A phenylalanine on a helix of the DNA repair protein RecO, from the FCB group, lies at the center of this site, with charged residues around it. The binder is a 112-residue nanobody. Structures and changes in binding all come from a computational model, not from measurement.

Target: MLRRVRWSESSLILTLYSLDHGRISVMARGALRPRSPFYGSLELLSMSDITLSRREGREMDTATEASVIRHYESIRTDPLAFAHSCLFVEWLLFSVTGSEPSHPMFHLIGSVLDNFAMGPPFWPVLCSGIEKALRLSGFAMEIDRCVRCGGDPSDSLLWDPAGGGRVCRGCALGSEKEIPAGILVFFRKTRSSPLEEVRKIGLWKGGYRLCFDLLRDFAEIHMDRRMRLRSLSVLEDLEK

Starting nanobody: EVQLVESGGGLVQAGGSLRLSCVASGIDIDDTWMAWYRQPPGNERDWVATIFGSFIFYADSVKGRFTVSRDNAKNTLYLQMNSLEPEDTATYYCWDPENRIWGQGTLVTVSS

Structure prediction before any mutation:
């Protein structure tokens, strides 16, 4: 479950990423009642089996039953795990907008939460999960070829945020940023490896924040959206 | 414009209890991150608790003694402080991490 919003005194609107329906919003009537039929099964960051009722002429399906498959207890008791999970979910809410299902996307979301539930490190899992989610949505940063000429960029560490990738020395305009080689190694690894392997990669202090910022810049430019990432400020506060 | 107003501070004997309030305007506290911090005299601000939805996280120094709750109808965040100790003496602040807004603070003094 990606988001829950109070609709009335007794009801919620839920935003879900579902295996068979992709991203959907549903009404959970009576979810806030003391004897709710959903008791404890509509928590944020849970994987649940939810039964929907669809009626002609209604804009939104209604949840009629729910049961928890994965509750992710260790995420719910660790403020850093919880905040990283919320940040990933906020990313998905801004980047995944269609109702078309993607089995790889559903399984990626589950794998990210499973890896957060294993404990630290969190940043490599988050950055890799985001990079993988972007590629599943049809958006890939260019790390193998120059974004301007398509040639071999191996002579440089130059990066064009607007072009979304590497720039060879011959195409440099003088305004490009230089990125550390370790960032490129991380991005290559996340393309070839599951989260369980990527989480073993160590970067220097601030290295994963640079990875995150590059991913955010790429996503905002190429998806033409501004992301409101409330949990990022909380992570900064908690990591002090 | 976001505004946070704390109240409920005062003088209390060790072992006593106090409930602090933070009335928010310009945001819906049910849909955002909120936190409690405290600043002991002559020291830096320390994290006390963070809340988002039904999820609440406490600093180790206050676990089991302090409880965060909210009243959505009043858009008010509460800090129930029990079994107070002299080291709990501080100015207590409500914090909105997204907008980076502090309240004015409310002073709590715990006498031995």
């Amino acid at each position: 479950m990606l988001r829950r919003v109070r609709w009335s005194e007794s009801s919620l609107i839920l935003t879900l990423y579902s295996l068979d329906h992709g991203r959907i919003s549903v009404m959970a009537r009576g979810a806030l009642r003391p004897r709710s039929p959903f008791y404890g099964s509509l928590e944020l960051l849970s994987m649940s089996d939810i039964t929907l009722s669809r009626r002609e002429g209604r804009e939104m399906d209604t949840a009629t039953e729910a049961s928890v498959i994965r509750h992710y207890e260790s995420i719910r008791t660790d403020p850093l795990a919880f905040a990283h999970s919320c940040l990933f979910v906020e990313w998905l809410l801004f980047s995944v907008t269609g109702s078309e299902p993607s089995h790889p996307m559903f399984h990626l979301i589950g794998s990210v939460l499973d890896n957060f539930a294993m404990g630290p490190p969190f940043w490599p899992v988050l950055c890799s999960g985001i990079e993988k989610a972007l590629r599943l949505s049809g958006f890939a940063m260019e790390i193998d070829r120059c974004v301007r000429c398509g040639g071999d960029p191996s002579d440089s560490l130059l990066w064009d945020p607007a072009g979304g990738g590497r720039v060879c020395r011959g195409c440099a305009l003088g305004s490009e940023k230089e990125i550390p080689a370790g960032i490129l190694v991380f991005f290559r690894k996340t393309r070839s490896s599951p989260l369980e392997e990527v989480r073993k990669i160590g970067l220097w202090k601030g290295g994963y924040r640079l990875c995150f910022d590059l991913l955010r810049d790429f996503a905002e430019i190429h998806m033409d959206r501004r992301m409101r990432l409330r949990s990022l400020s909380v992570l900064e506060d908690l990591e002090k | 414009e976001v505004q946070l107003v704390e109240s409920g501070g005062g003088l209390v004997q060790a072992g006593g209890s106090l409930r602090l309030s933070c009335v928010a305007s310009g945001i819906d506290i049910d849909d955002t991150w909120m936190a409690w911090y405290r600043q002991p005299p002559g020291n830096e601000r320390d994290w006390v608790a963070t809340i988002f939805g039904s999820f609440i996280f406490y600093a180790d120094s206050v676990k089991g003694r302090f409880t965060v709750s909210r009243d959505n109808a009043k858009n008010t965040l509460y800090l129930q402080m029990n079994s107070l100790e002299p080291e709990d003496t501080a100015t207590y602040y409500c914090w909105d991490p997204e907008n980076r807004i502090w309240g004015q603070g409310t002073l709590v003094t715990v006498s031995s």

Residues are numbered sequentially along each chain, not by an antibody scheme. At the start, the binder's W33, F52, F55 and F57 surround that phenylalanine, the target's F82, while framework residue W47 rests on the target's L238. Each mutant is compared with the parent sequence, the best design up to that point.

## W95H

The W95H mutant is predicted to bind about as strongly as the parent sequence, which is retained. In CDR3, W95 hydrogen-bonds to the target's D237, and histidine keeps that bond with a smaller ring. Elsewhere, the binder's W47 reaches P79 and E98 pairs with R230, while W33 loses packing against R230 and S231. The bulk of tryptophan seems dispensable at position 95.

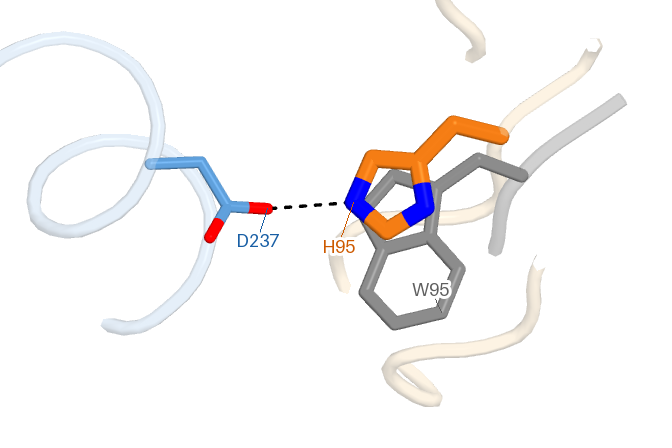
W95H beside the target's D237, with the old side chain in gray, the new one in orange and target residues in blue. Each close-up shows one of several predicted models, with close polar atoms joined by dashes; the discussion ignores those that don't recur across predictions.

## F52M and F57L

Against the parent sequence, the F52M/F57L mutant loses heavily on predicted affinity and is dropped. Both positions are in CDR2: F52 touches the target's L44 and F82, and F57 lies along R76, T77, D78, P79 and F82. The mutant has no reliable pose from which to read new contacts. Methionine and leucine remain hydrophobic but lack flat aromatic faces, which may matter around F82. The pair does not reveal which substitution costs more.

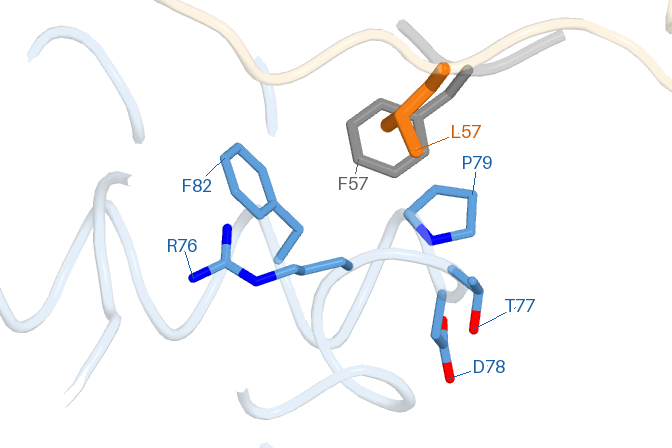
F57L with the target's R76, T77, D78, P79 and F82.

## D31N and R100G

D31N with R100G makes predicted binding much weaker, and neither is kept. D31, in CDR1, makes a salt bridge and a backbone hydrogen bond with the target's R230. R100, in CDR3, pairs with the target's D237, though it also sits near the like-charged K240. The model cannot place this mutant with confidence. Removing both charges rules out both salt bridges, a plausible cause, but the blame cannot be divided.

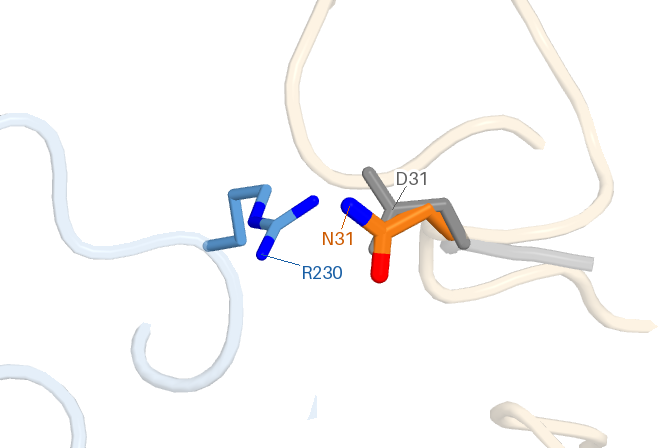
D31N beside the target's R230.

## F55Y and F57W

The F55Y/F57W mutant is predicted to be the stronger binder and becomes the parent sequence. F55 packed against the target's L44, R76 and F82. Tyrosine keeps R76 and F82 and adds hydrogen bonds to E43 and R76. W57 holds P79 and F82, trading the phenylalanine's packing along R76 to D78 for a hydrogen bond to the R76 backbone. The binder's W33 loses contact with R230.

Both new rings carry a hydrogen-bond donor, which plausibly suits the border between hydrophobic and polar surface. The gain belongs to the pair.

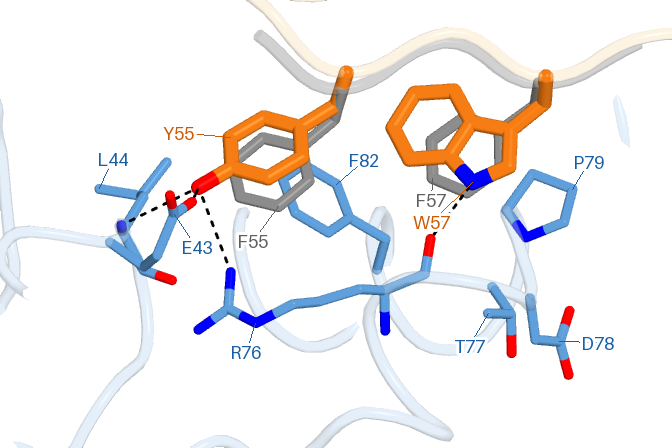
F55Y and F57W among the target's E43, L44, R76, T77, D78, P79 and F82.

## G53D

Against the parent sequence, G53D wins on predicted affinity and is carried forward. The CDR2 glycine had no steady contact with the target. Aspartate forms a salt bridge with R4, on a target strand, and packs against R4 and L44. The neighboring binder residues adjust: S54 hydrogen-bonds to R4, and Y55 packs against E43 while losing its hydrogen bond to R76. The likely benefit is that an idle position now offers a complementary charge to the arginine.

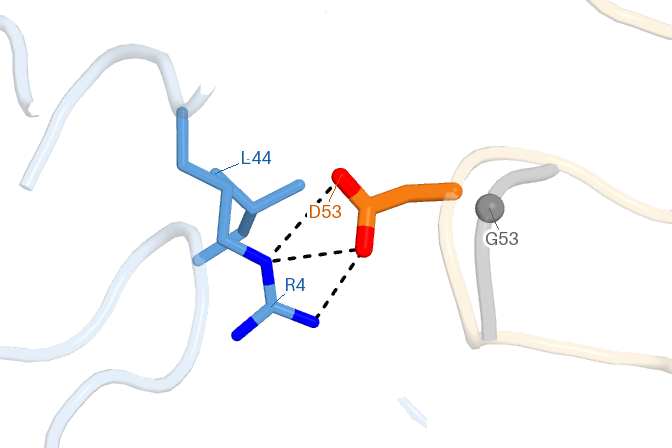
G53D with the target's R4 and L44.

## Y55G

Y55G makes predicted binding far weaker, so the tyrosine stays. By now Y55 packs against the target's R4, E43, L44, R76 and F82, and hydrogen-bonds to E43 and the L44 backbone. With glycine, no dependable pose emerges. This single substitution suggests that the side chain anchors CDR2, although the added flexibility of glycine could also contribute.

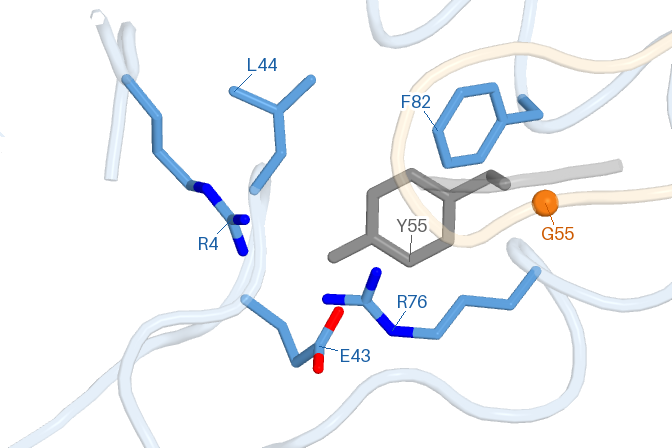
Y55G with the target's R4, E43, L44, R76 and F82.

## Y55W and W95F

The Y55W/W95F mutant is predicted to be by far the weaker binder and is set aside. W55 still touches the target's E43, R76 and F82, but loses R4, L44 and the tyrosine's hydrogen bonds. F95 lies against D237 with no donor to offer it. The binder's D53 also loses packing against R4 and L44, and W33 against S231. Both positions stay aromatic while giving up polar bonds, so a ring alone is apparently insufficient at one or both.

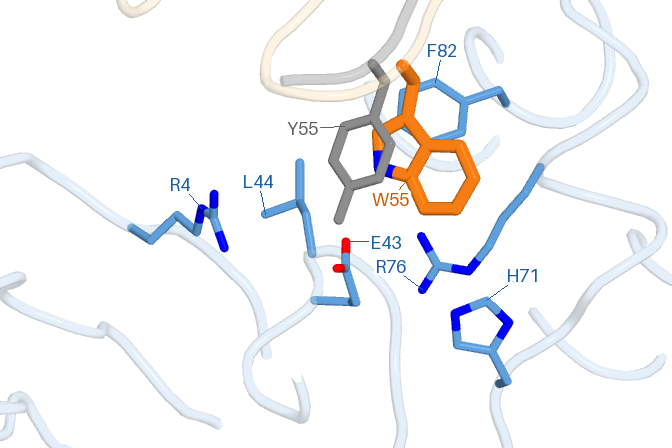
Y55W with the target's R4, E43, L44, H71, R76 and F82.

## T50M and S54R

The T50M/S54R mutant loses to the parent sequence on predicted affinity and is not kept. In CDR2, T50 only grazes the target's L238, whereas methionine packs against it. R54 gains a salt bridge with the target's E43, but replaces the serine's hydrogen bond to R4 with close contact between positive charges. The binder's Y37 gains a hydrogen bond to D237. Repulsion from R4 may outweigh these additions, though a cost from methionine cannot be excluded.

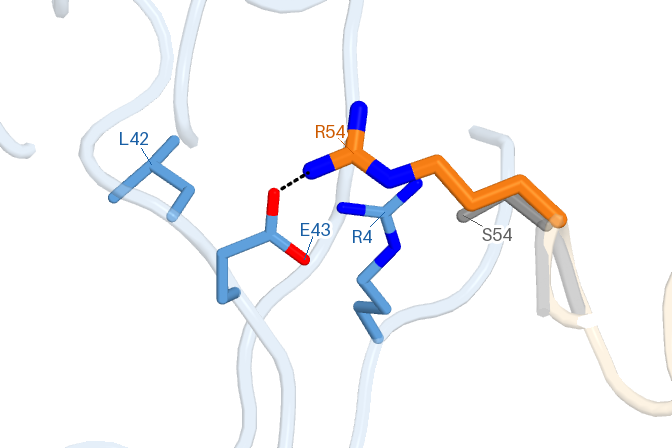
S54R near the target's R4, L42 and E43.

## W33F and Y55N

W33F with Y55N makes predicted binding much weaker, leaving the parent sequence unchanged. W33, in CDR1, rests on the target's helical residues F82, A83, C86, S231 and V234 and hydrogen-bonds to S231. Phenylalanine is smaller and cannot donate that bond. Asparagine is polar, but probably too short to span the surface Y55 covers from R4 to F82. The mutant's pose is uncertain, and since removing Y55 was already very costly, the separate effect of W33F is unknown.

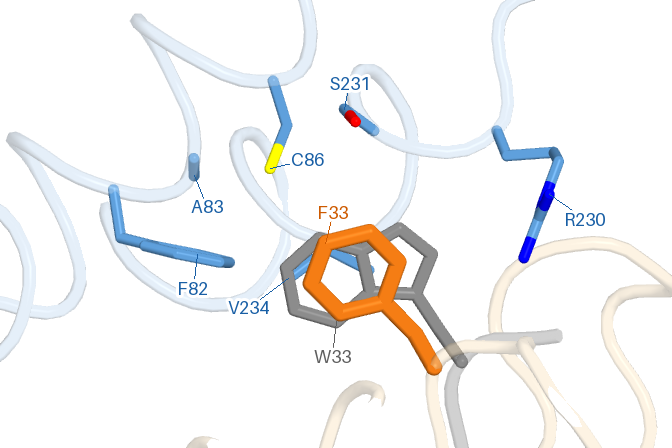
W33F with the target's F82, A83, C86, R230, S231 and V234.

## D30E

The D30E mutant is predicted to be neither clearly stronger nor weaker, and D30 stays. Either acid at this CDR1 position forms a salt bridge with the target's R6. The long, flexible arginine can presumably accommodate the extra methylene.

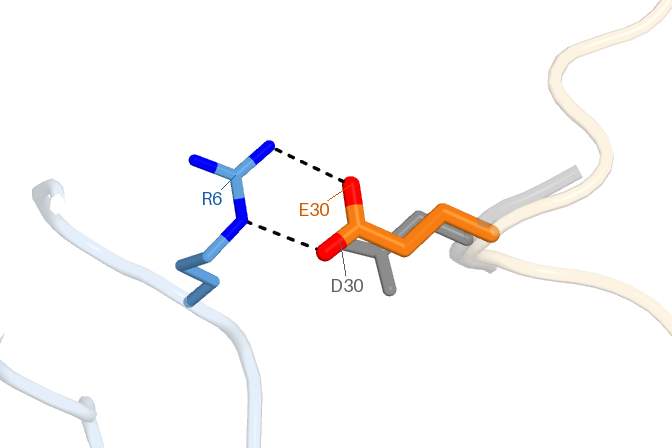
D30E beside the target's R6.

## W57F and W95R

The W57F/W95R mutant wins on predicted affinity and becomes the parent sequence. Restoring F57 gives up the hydrogen bond to the target's R76 backbone and recovers packing along R76, T77 and D78, keeping P79 and F82. R95 turns a neutral hydrogen bond with D237 into a salt bridge. Elsewhere, the binder's W33 loses packing against S231, and E98 loses its salt bridge with R228.

Charge pairing at D237 is an attractive explanation, but neither substitution is tested alone. The result does show that a good predicted interface does not require W57.

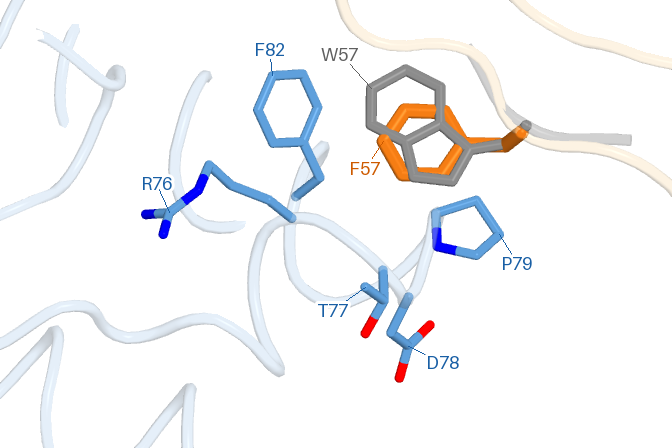
W57F along the target's R76, T77, D78, P79 and F82.

## F52Y

F52Y makes predicted binding no different to speak of, so F52 remains. The phenylalanine packs against the target's F82, and tyrosine keeps that contact while also reaching C86. Its hydroxyl finds no hydrogen-bond partner on the target, which may be why it brings no advantage.

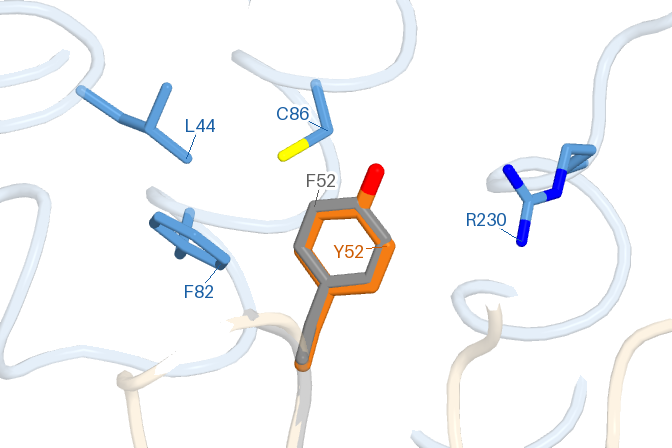
F52Y with the target's L44, F82, C86 and R230.

## F57L

The F57L mutant is predicted to be the weaker binder and is dropped. Leucine keeps the phenylalanine's contacts with the target's T77, D78, P79 and F82 but no longer reaches R76. An aromatic ring probably covers this stretch better. The loss is milder than with F52M/F57L, hinting that F52M contributed there, although the parent sequences differ.

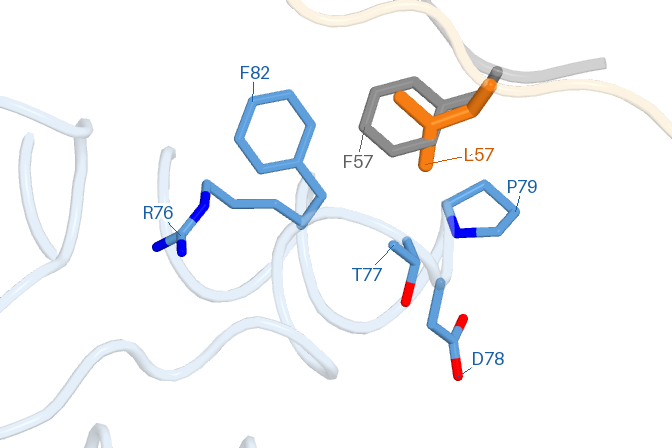
F57L against the target's R76, T77, D78, P79 and F82.

## R100H

R100H roughly ties with the parent sequence on predicted affinity and is not adopted. R100 now packs against the target's S233 and pairs with E236, while histidine loses the salt bridge and only brushes S233. The contacts do not explain why this costs so little.

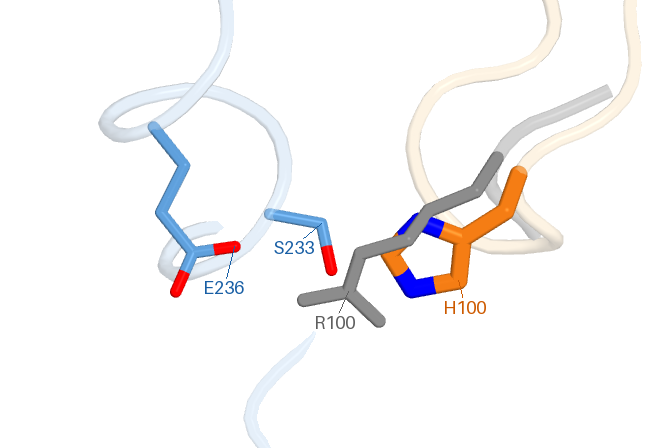
R100H near the target's S233 and E236.

## What the target wants

The best design is the parent sequence established by W57F/W95R. It differs from the start by G53D, F55Y and W95R, has a confidently modelled interface, and is predicted to bind far more strongly.

Final nanobody: EVQLVESGGGLVQAGGSLRLSCVASGIDIDDTWMAWYRQPPGNERDWVATIFDSYIFYADSVKGRFTVSRDNAKNTLYLQMNSLEPEDTATYYCRDPENRIWGQGTLVTVSS

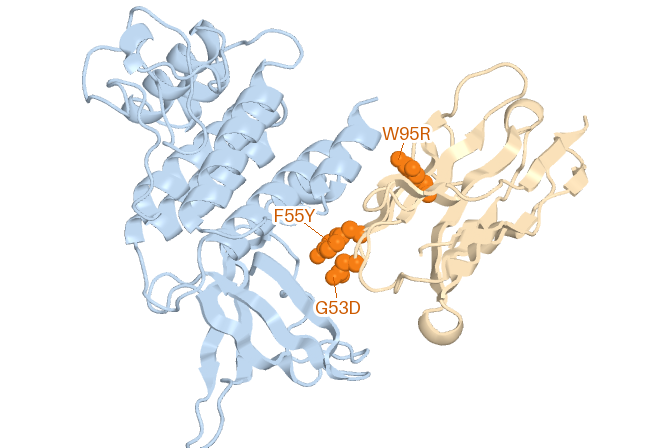
The final complex, with the target in pale blue, the binder in pale orange and side chains that differ from the start as orange spheres.

The predictions favor an aromatic cluster around the target's F82. Binder position 55 has the clearest support, with a tyrosine that both packs and hydrogen-bonds at E43 and L44. Position 57 prefers phenylalanine to leucine, and 52 accepts phenylalanine or tyrosine. W33 belongs to the cluster, though it is never tested alone.

Around that core, the predictions favor complementary charges: aspartate at binder position 53 for the target's R4, either acid at 30 for R6, and a hydrogen-bond donor at 95 for D237, arginine in the best design. Position 100 tolerates histidine.

They argue against stripping the side chain from 55 or the ring from 57. On the less certain evidence of paired substitutions, they also disfavor a positive charge at 54 beside R4, losing the hydrogen bonds at 55 and 95 together, and neutralizing both 31 and 100.